Q: A lone cysteine sits in the site that this antibody Fv is designed against, on a four helix bundle protein from the Patescibacteria group.

The target: MEYKQYRVRTPVKSFRDLEVYRQTILLSSEIFKFIPEIKRAKKDRCLLDEFEILYSLSKLIPKLIAESYGDRFSSNEMAFGKLEQAMRVIANIVAKIDFITATIGNSEIKEKLNKVLFKYQGQRVKINNLRRAWLRVYQERGGFQKREK

The starting heavy and light chains: VH: DVQLQESGPSLVKPSQTLSLTCSVTGDAIRVGYLSWIRKFPGNRLEYMGYVTYRGHTFYNPSLKSRISITRDTSKNQYYLDLNSVTTEDTATYYCANYIMEYWGQGTLVTVSA VL: DIVLTQSPATLSVTPGNSVSLSCRASQSIDGFIHWYQQKSHESPRLLIKFMMLKESGIPSRFSGSGSGTDFTLSINSVETEDFGMYFCQQRKGTSYTFGGGTKLEIK

Predicted starting complex, target first:
Amino acid sequence: MEYKQYRVRTPVKSFRDLEVYRQTILLSSEIFKFIPEIKRAKKDRCLLDEFEILYSLSKLIPKLIAESYGDRFSSNEMAFGKLEQAMRVIANIVAKIDFITATIGNSEIKEKLNKVLFKYQGQRVKINNLRRAWLRVYQERGGFQKREK
Amino acid sequence: DVQLQESGPSLVKPSQTLSLTCSVTGDAIRVGYLSWIRKFPGNRLEYMGYVTYRGHTFYNPSLKSRISITRDTSKNQYYLDLNSVTTEDTATYYCANYIMEYWGQGTLVTVSA
Amino acid sequence: DIVLTQSPATLSVTPGNSVSLSCRASQSIDGFIHWYQQKSHESPRLLIKFMMLKESGIPSRFSGSGSGTDFTLSINSVETEDFGMYFCQQRKGTSYTFGGGTKLEIK
């Protein structure tokens, strides 16, 4: 007896409905708000460059998520790969924040950055959960089951 | 806006030191790292290194024994010195900011006897 | 050192057609790849940073994509001002190597 194709519930109608997309956009906005403050402070020009890089990395994540959503209609393997890449970019954001907080003396900025770091760690977990959910649907719809590990 | 401009001699003899200046004008606060890049005949680009506003440097290992990148923060000027040049150092030399969004015009330096 | 191999070395195209320029890294660079255009007698111009982030003022016909080691710059409907050299650059490591370039020329 052949099992029916798994039906996916469609509570998500576009990538904009994905929580990880929305939240990583907001996190990018939080990072952007540091740039005028650092520029006005004139304390360290290198710090401005570091925040510009951090901001660039932050913008990459929602674009990867949006493209991965679209890739599901042509290549699930590409979609999974882009979600994995988004998680690696978050790891680089975390490392950059750690570097910045180790070099600045301003405790208010450190506290704000650590909150951003914590939120990114949460989003990395949610992106992995999304990837796992999409993998399950792919395998149930006719993809071959791969052995564990 | 930030403007960068290279200056220095266009001809250098073998074994001499190639010395160039990058002048930063406009919104200089946006330049915390200053990079030097060169383009050889045949369109090959090479990243040479950077100096930070604080004076910390990174040099491409292939050049480390010959290169010095320095700055004068009071003038917003950055300097490239490349020692013991040969004809293989003939290239167009550029300065650029860290993310290479802003580039100088480039200056051709020919190393010839 | 991370080596970047660009292909093809020269790409001849009729304006209006679309092209893809390849950049392959000798090891994973996690999307730390940037694309530059250099026209005759001009300085390099940053087109795309971090694999897919288009710089301000860059036309919508340009896009970047890729993964781990394989990256592509795409130009939809090439225009005459697009002819010139294209370089990829990695910034994952500290050496910041460039690819050998692709010359885009009129067919």
């Amino acid at each position: 007896m052949e099992y029916k194709q798994y039906r996916v519930r469609t509570p998500v109608k576009s990538f904009r409905d994905l929580e990880v997309y929305r939240q990583t956009i907001l996190l990018s906005s939080e990072i952007f708000k540091f740039i005028p403050e650092i520029k006005r402070a004139k304390k360290d020009r290198c710090l401005l460059d570091e925040f510009e890089i951090l901001y660039s990395l932050s913008k990459l994540i929602p674009k990867l998520i949006a493209e991965s959503y679209g890739d599901r209609f042509s290549s699930n393997e590409m979609a999974f790969g882009k979600l994995e890449q988004a998680m690696r970019v978050i790891a680089n954001i975390v490392a950059k924040i750690d570097f910045i907080t180790a070099t600045i003396g301003n405790s208010e900025i450190k506290e704000k950055l650590n909150k951003v770091l914590f939120k990114y760690q949460g989003q990395r977990v949610k992106i992995n959960n999304l990837r796992r959910a999409w993998l399950r649907v792919y395998q149930e719809r006719g993809g071959f089951q791969k052995r564990e590990k | 806006d930030v403007q960068l401009q290279e200056s220095g001699p266009s001809l250098v003899k073998p074994s001499q030191t190639l010395s160039l200046t990058c002048s930063v004008t406009g919104d200089a606060i946006r330049v915390g790292y200053l990079s030097w890049i060169r383009k050889f005949p045949g369109n090959r680009l090479e990243y040479m290194g950077y100096v930070t506003y604080r004076g910390h440097t990174f040099y491409n290992p292939s050049l480390k024994s010959r290169i010095s990148i320095t700055r004068d923060t009071s003038k917003n000027q950055y300097y490239l010195d490349l020692n013991s040049v040969t004809t293989e150092d003939t290239a167009t030399y550029y300065c650029a900011n860290y993310i290479m969004e802003y580039w100088g015009q480039g200056t051709l330096v020919t190393v010839s006897a | 050192d991370i080596v970047l191999t660009q292909s093809p070395a020269t790409l001849s195209v009729t304006p209006g057609n679309s092209v893809s320029l390849s950049c392959r890294a000798s090891q994973s660079i996690d999307g730390f790849i940037h694309w530059y255009q250099q026209k005759s007698h001009e300085s390099p111009r940053l087109l795309i940073k971090f694999m897919m982030l288009k710089e301000s003022g860059i036309p919508s016909r340009f896009s970047g994509s890729g993964s781990g080691t394989d990256f592509t710059l795409s130009i939809n409907s090439v225009e005459t001002e697009d002819f010139g050299m294209y370089f990829c650059q990695q910034r994952k490591g500290t050496s910041y190597t460039f690819g050998g370039g692709t010359k885009l020329e009129i067919k």

How does the antibody sit?

A: All the structures and binding effects here, however believable, are computed and not measured. Numbering runs sequentially along each chain. The heavy chain covers a highly charged stretch of the target, from Lys39 past that cysteine, Cys46, to Ile53. The light chain lies further along the helix, around Leu57 and Leu60, and reaches Gln85 and Asn92 on another helical segment. Each trial is compared with the incumbent, the best design so far.

Q: Can the heavy I99R variant out-bind the starting design?

A: No, it is predicted to tie. Heavy Ile99, in CDR-H3, rests against target Ile53. Arginine keeps that contact, lies along target Glu52 and forms a salt bridge with Asp49, while light Leu53 loses touch with target Lys63. A positive charge suits this acidic spot, yet brings no net gain, so the swap is set aside.

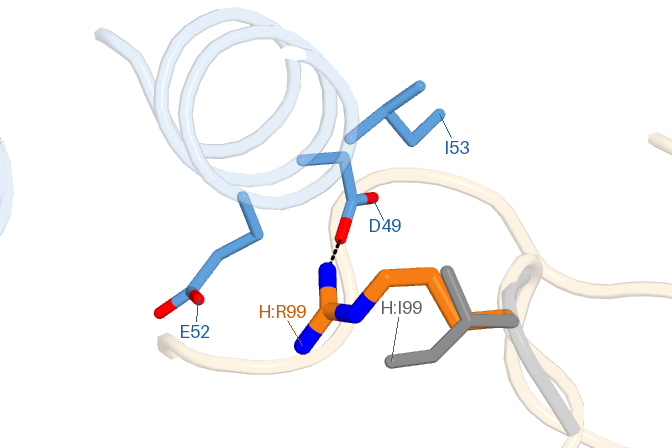
Heavy I99R beside target Asp49, Glu52 and Ile53, with the old side chain gray, the new one orange and target residues blue. Dashes in these pictures mark polar contacts in a single prediction; only those that persist from model to model count as bonds in the text.

Q: Suppose someone swaps in heavy R30I + light L53Q. Is that an upgrade for binding?

A: No, a large predicted downgrade, with no reliable bound structure. Losing heavy Arg30 removes a positive charge close to target Lys39, which looks helpful. But light Leu53 lies against target Ser56, Lys59 and Lys63, and polar glutamine may cover the lysines' hydrocarbon stems less well. Either swap could be responsible.

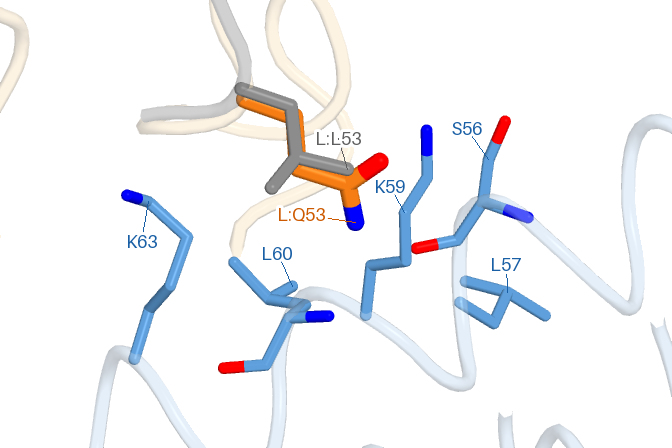
Light L53Q, laid onto the earlier pose, near target Ser56, Lys59 and Lys63.

Q: I only have budget for variants that improve binding. Does heavy V31I qualify?

A: It doesn't; predicted binding falls sharply. Heavy Val31 only grazes target Arg45 and Asp49, and isoleucine makes no lasting contact. Heavy Arg54 picks up target Cys46, but heavy Ala28, Ile29 and Tyr33 lose contacts with target Arg45, Lys42 and Cys46 respectively. The extra bulk may unsettle CDR-H1.

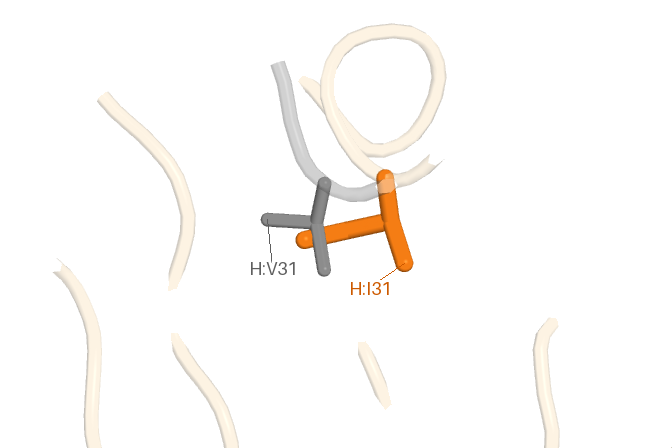
Heavy V31I, with no target residue close enough to be drawn.

Q: Say whether heavy I29V + Y33Q raises binding.

A: It doesn't; predicted binding is about flat, and the incumbent stays. Heavy Ile29 nestles against target Lys39, Lys42 and Arg45, whereas the shorter valine only skims that area. Heavy Tyr33 covers target Cys46 and Asp49 and hydrogen-bonds to Asp49 and Glu50, whereas glutamine just brushes Asp49. The contacts don't explain why these losses cost so little.

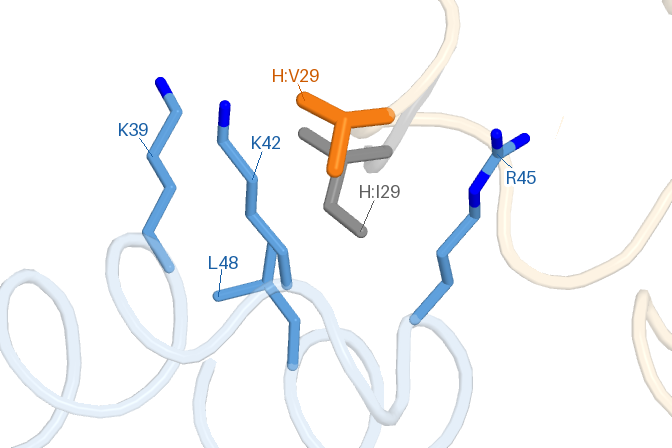
Heavy I29V with target Lys39, Lys42, Arg45 and Leu48.

Q: Would you keep the heavy Y98V + light F50L variant or drop it?

A: Drop it; predicted binding suffers badly, and the complex becomes uncertain. Heavy Tyr98 presses on target Asp49 and Ile53, and light Phe50 on Ser56 and Leu57. Smaller side chains probably leave gaps where these rings cover the helix, though their shares of the loss can't be separated.

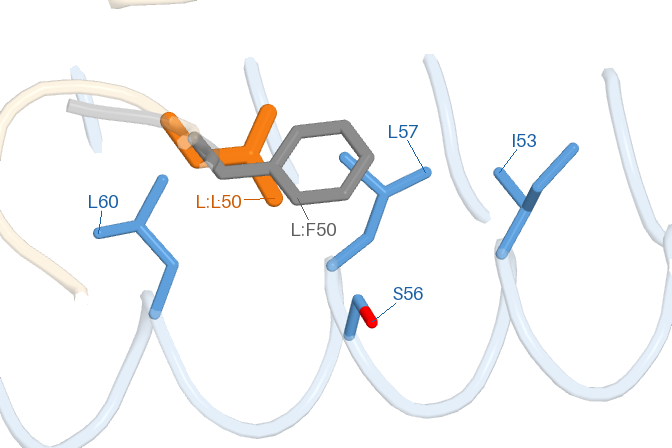
Light F50L facing target Ile53, Ser56, Leu57 and Leu60.

Q: Can heavy Y33Q alone out-bind the incumbent?

A: No, it is predicted to fall far short, without a dependable pose. Giving up the tyrosine's packing on target Cys46 and its hydrogen bond to Glu50 could account for that. Yet the same swap is tolerated beside heavy I29V, so its effect seems to depend on its neighbors.

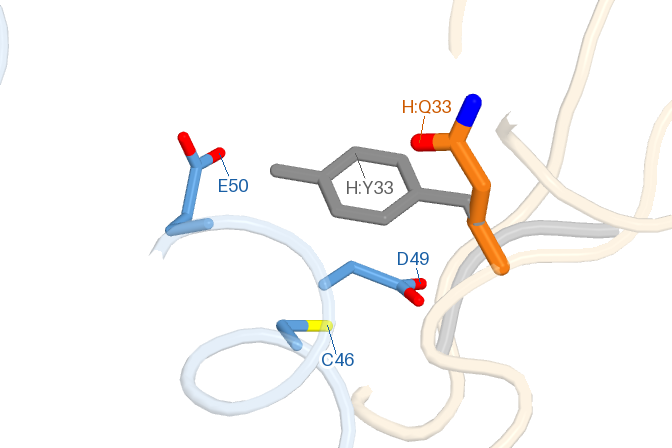
Heavy Y33Q, laid onto the earlier pose, with target Cys46, Asp49 and Glu50.

Q: Suppose light G31R goes in. Is that an upgrade?

A: No, a steep downgrade in the prediction, and no convincing complex forms. Light Gly31, in CDR-L1, makes only glancing contact with target Gln85. The surface nearby is largely hydrophobic, including target Leu60 and Val89, and arginine is probably too long and too charged to fit there.

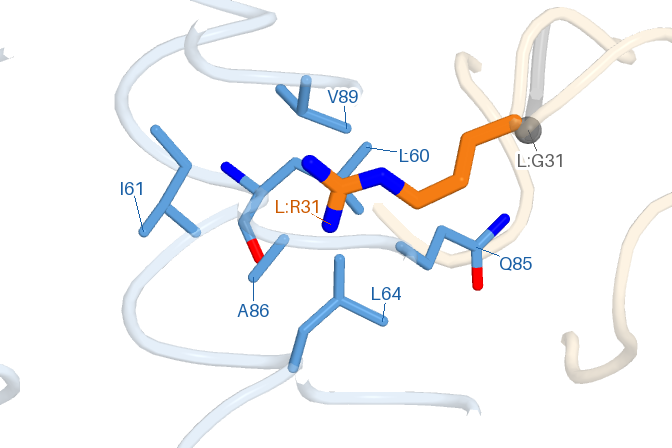
Light G31R, laid onto the earlier pose, among target Leu60, Leu64, Gln85 and Val89.

Q: Does heavy G32E + R54Y earn a place in my budget?

A: It doesn't; expected binding drops a long way, and the pose is in doubt. Heavy Gly32 hydrogen-bonds through its backbone to target Asp49, and heavy Arg54 forms a salt bridge with target Asp44. The pair puts an acid near the former and removes the positive partner of the latter. Either might hurt.

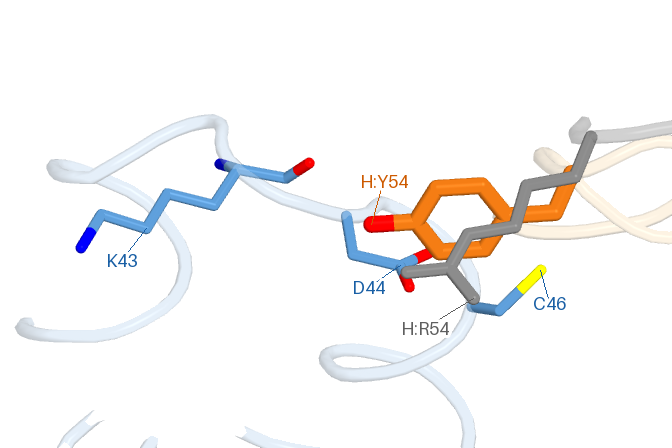
Heavy R54Y, laid onto the earlier pose, near target Lys43, Asp44 and Cys46.

Q: Say whether heavy D27Y raises binding.

A: It doesn't; it lowers predicted binding greatly and leaves no trustworthy pose. Heavy Asp27 forms a salt bridge with target Lys39, which neutral tyrosine cannot replace. The acid may also offset heavy Arg30, which sits close to the same lysine.

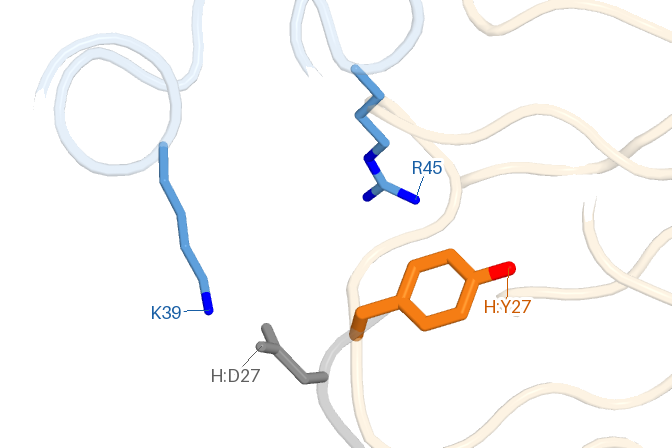
Heavy D27Y, laid onto the earlier pose, near target Lys39 and Arg45.

Q: Would you keep or drop heavy Y33Q + I99R?

A: Keep it; predicted binding improves, and this becomes the incumbent with both swaps carried forward. Heavy Gln33 only brushes target Asp49, giving up the tyrosine's broader contacts. Heavy Arg99 bridges to Asp49 and lies against target Glu52 and Ile53, where isoleucine meets just Ile53. Neither swap helps alone, so the gain belongs to the pair. Perhaps the slimmer glutamine lets arginine engage the aspartate more favorably.

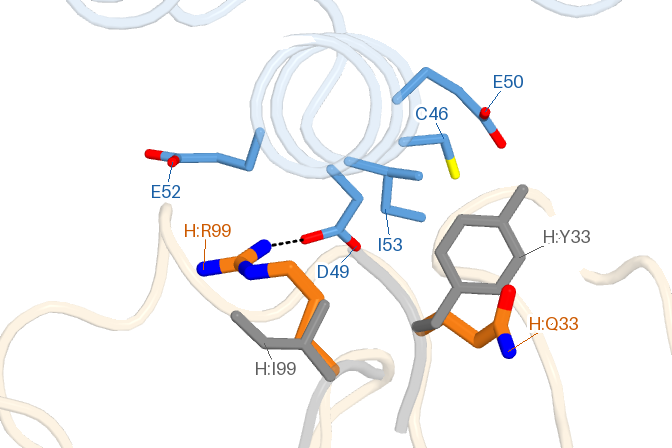
Heavy Y33Q + I99R with target Cys46, Asp49, Glu50, Glu52 and Ile53.

Q: Can light F50S out-bind this incumbent?

A: No, it falls far short in the prediction, with no settled way of docking. Small, polar serine cannot replace the ring of light Phe50 over target Ser56 and Leu57. This time the swap is isolated, which supports the inference that the position needs a large hydrophobic side chain.

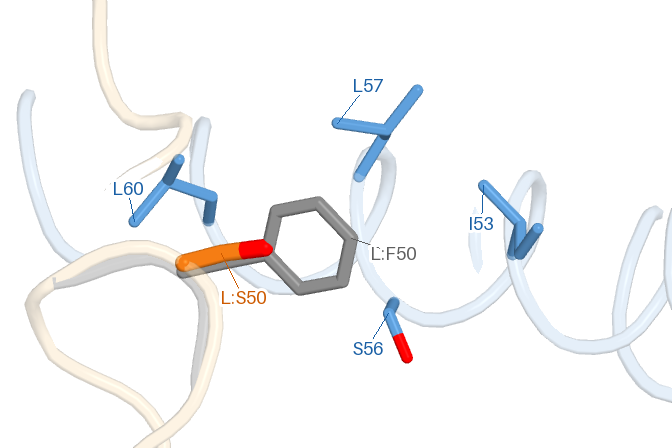
Light F50S, laid onto the earlier pose, facing target Ile53, Ser56, Leu57 and Leu60.

Q: Suppose someone swaps in light G31V. Would that be an upgrade?

A: Yes, a predicted upgrade, and it joins the incumbent. Where glycine hardly reaches target Gln85, valine fits against Leu60, Gln85 and Val89. A compact hydrophobic group apparently fills a space that cannot take arginine. Elsewhere, heavy Gln33 gains packing on target Cys46 and a hydrogen bond to Asp49, and heavy Tyr53 hydrogen-bonds to target Arg45, while light Met52 lets go of target Glu67.

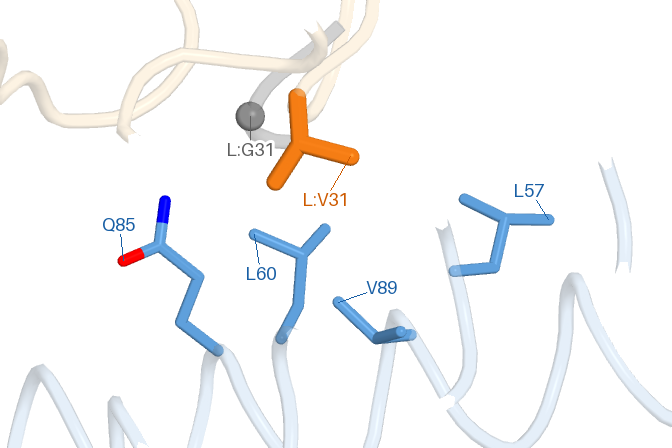
Light G31V with target Leu57, Leu60, Gln85 and Val89.

Q: Does light F32L + K49T qualify for my budget?

A: It doesn't; predicted binding goes down. Light Phe32 lies against target Leu57 and Asn92, which leucine scarcely reaches. Threonine removes the charge of light Lys49, a framework residue near target Lys59, but makes no stable contact itself. The heavy chain's contacts also shift: Gln33 loses its hold on target Cys46 and Asp49, and Glu101 approaches the like-charged target Glu52. The missing ring is a plausible cause, but neither swap is tested alone.

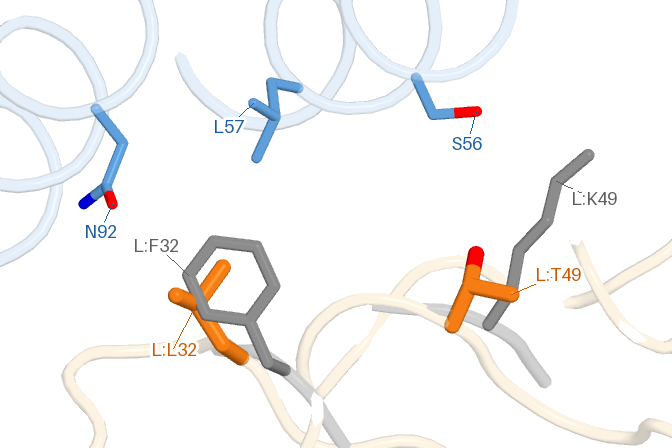
Light F32L + K49T near target Ser56, Leu57 and Asn92.

Q: Say whether heavy G32E raises binding.

A: It doesn't; predicted binding is roughly flat, so the incumbent stands. Heavy Gly32 now only skims target Arg45, Cys46 and Asp49. Glutamate forms a salt bridge with Arg45, but heavy Ala28 loses its backbone hydrogen bond to that arginine. Heavy Tyr53 gains contact with target Cys46 as heavy Gln33 and Thr52 lose it. The trades seem to cancel. This tolerance casts suspicion on R54Y in the earlier pair, though the background differs.

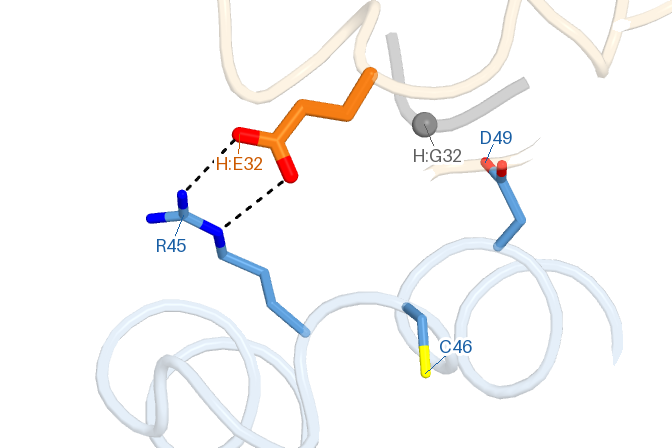
Heavy G32E with target Arg45, Cys46 and Asp49.

Q: Which design is best overall?

A: The one carrying heavy Y33Q + I99R and light G31V. It is predicted to bind far better than the start, with a confidently modelled interface.

Its sequences: VH: DVQLQESGPSLVKPSQTLSLTCSVTGDAIRVGQLSWIRKFPGNRLEYMGYVTYRGHTFYNPSLKSRISITRDTSKNQYYLDLNSVTTEDTATYYCANYRMEYWGQGTLVTVSA VL: DIVLTQSPATLSVTPGNSVSLSCRASQSIDVFIHWYQQKSHESPRLLIKFMMLKESGIPSRFSGSGSGTDFTLSINSVETEDFGMYFCQQRKGTSYTFGGGTKLEIK

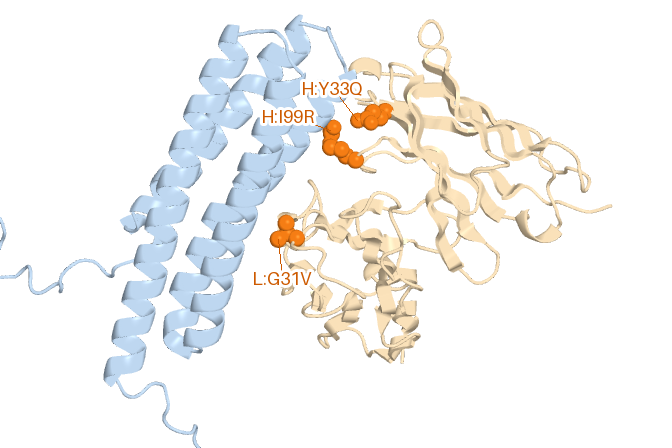
The whole final complex, with the target pale blue, the binder pale orange and side chains that differ from the start as orange spheres.

Q: What does this target want from a binder?

A: Over the charged stretch, the predictions favor complementary polar groups. Heavy Arg99 and Gln33 work as a pair on target Asp49, heavy Arg54 meets target Asp44, and heavy Ala28, Ile29 and Tyr53 surround target Arg45.

Over the hydrophobic stretch, they favor a small nonpolar side chain at light 31, against target Leu60 and Val89, and a large aromatic at light 50, over target Leu57. The rings of light Phe32 and heavy Tyr98, along with light Leu53, also look worth keeping, though each is changed only in combination.

They argue against shrinking those rings, putting arginine at light 31, enlarging heavy Val31, replacing heavy Asp27 with tyrosine, or introducing heavy Gln33 alone. An added salt bridge is not enough by itself; the predictions favor designs in which neighboring side chains fit the target together.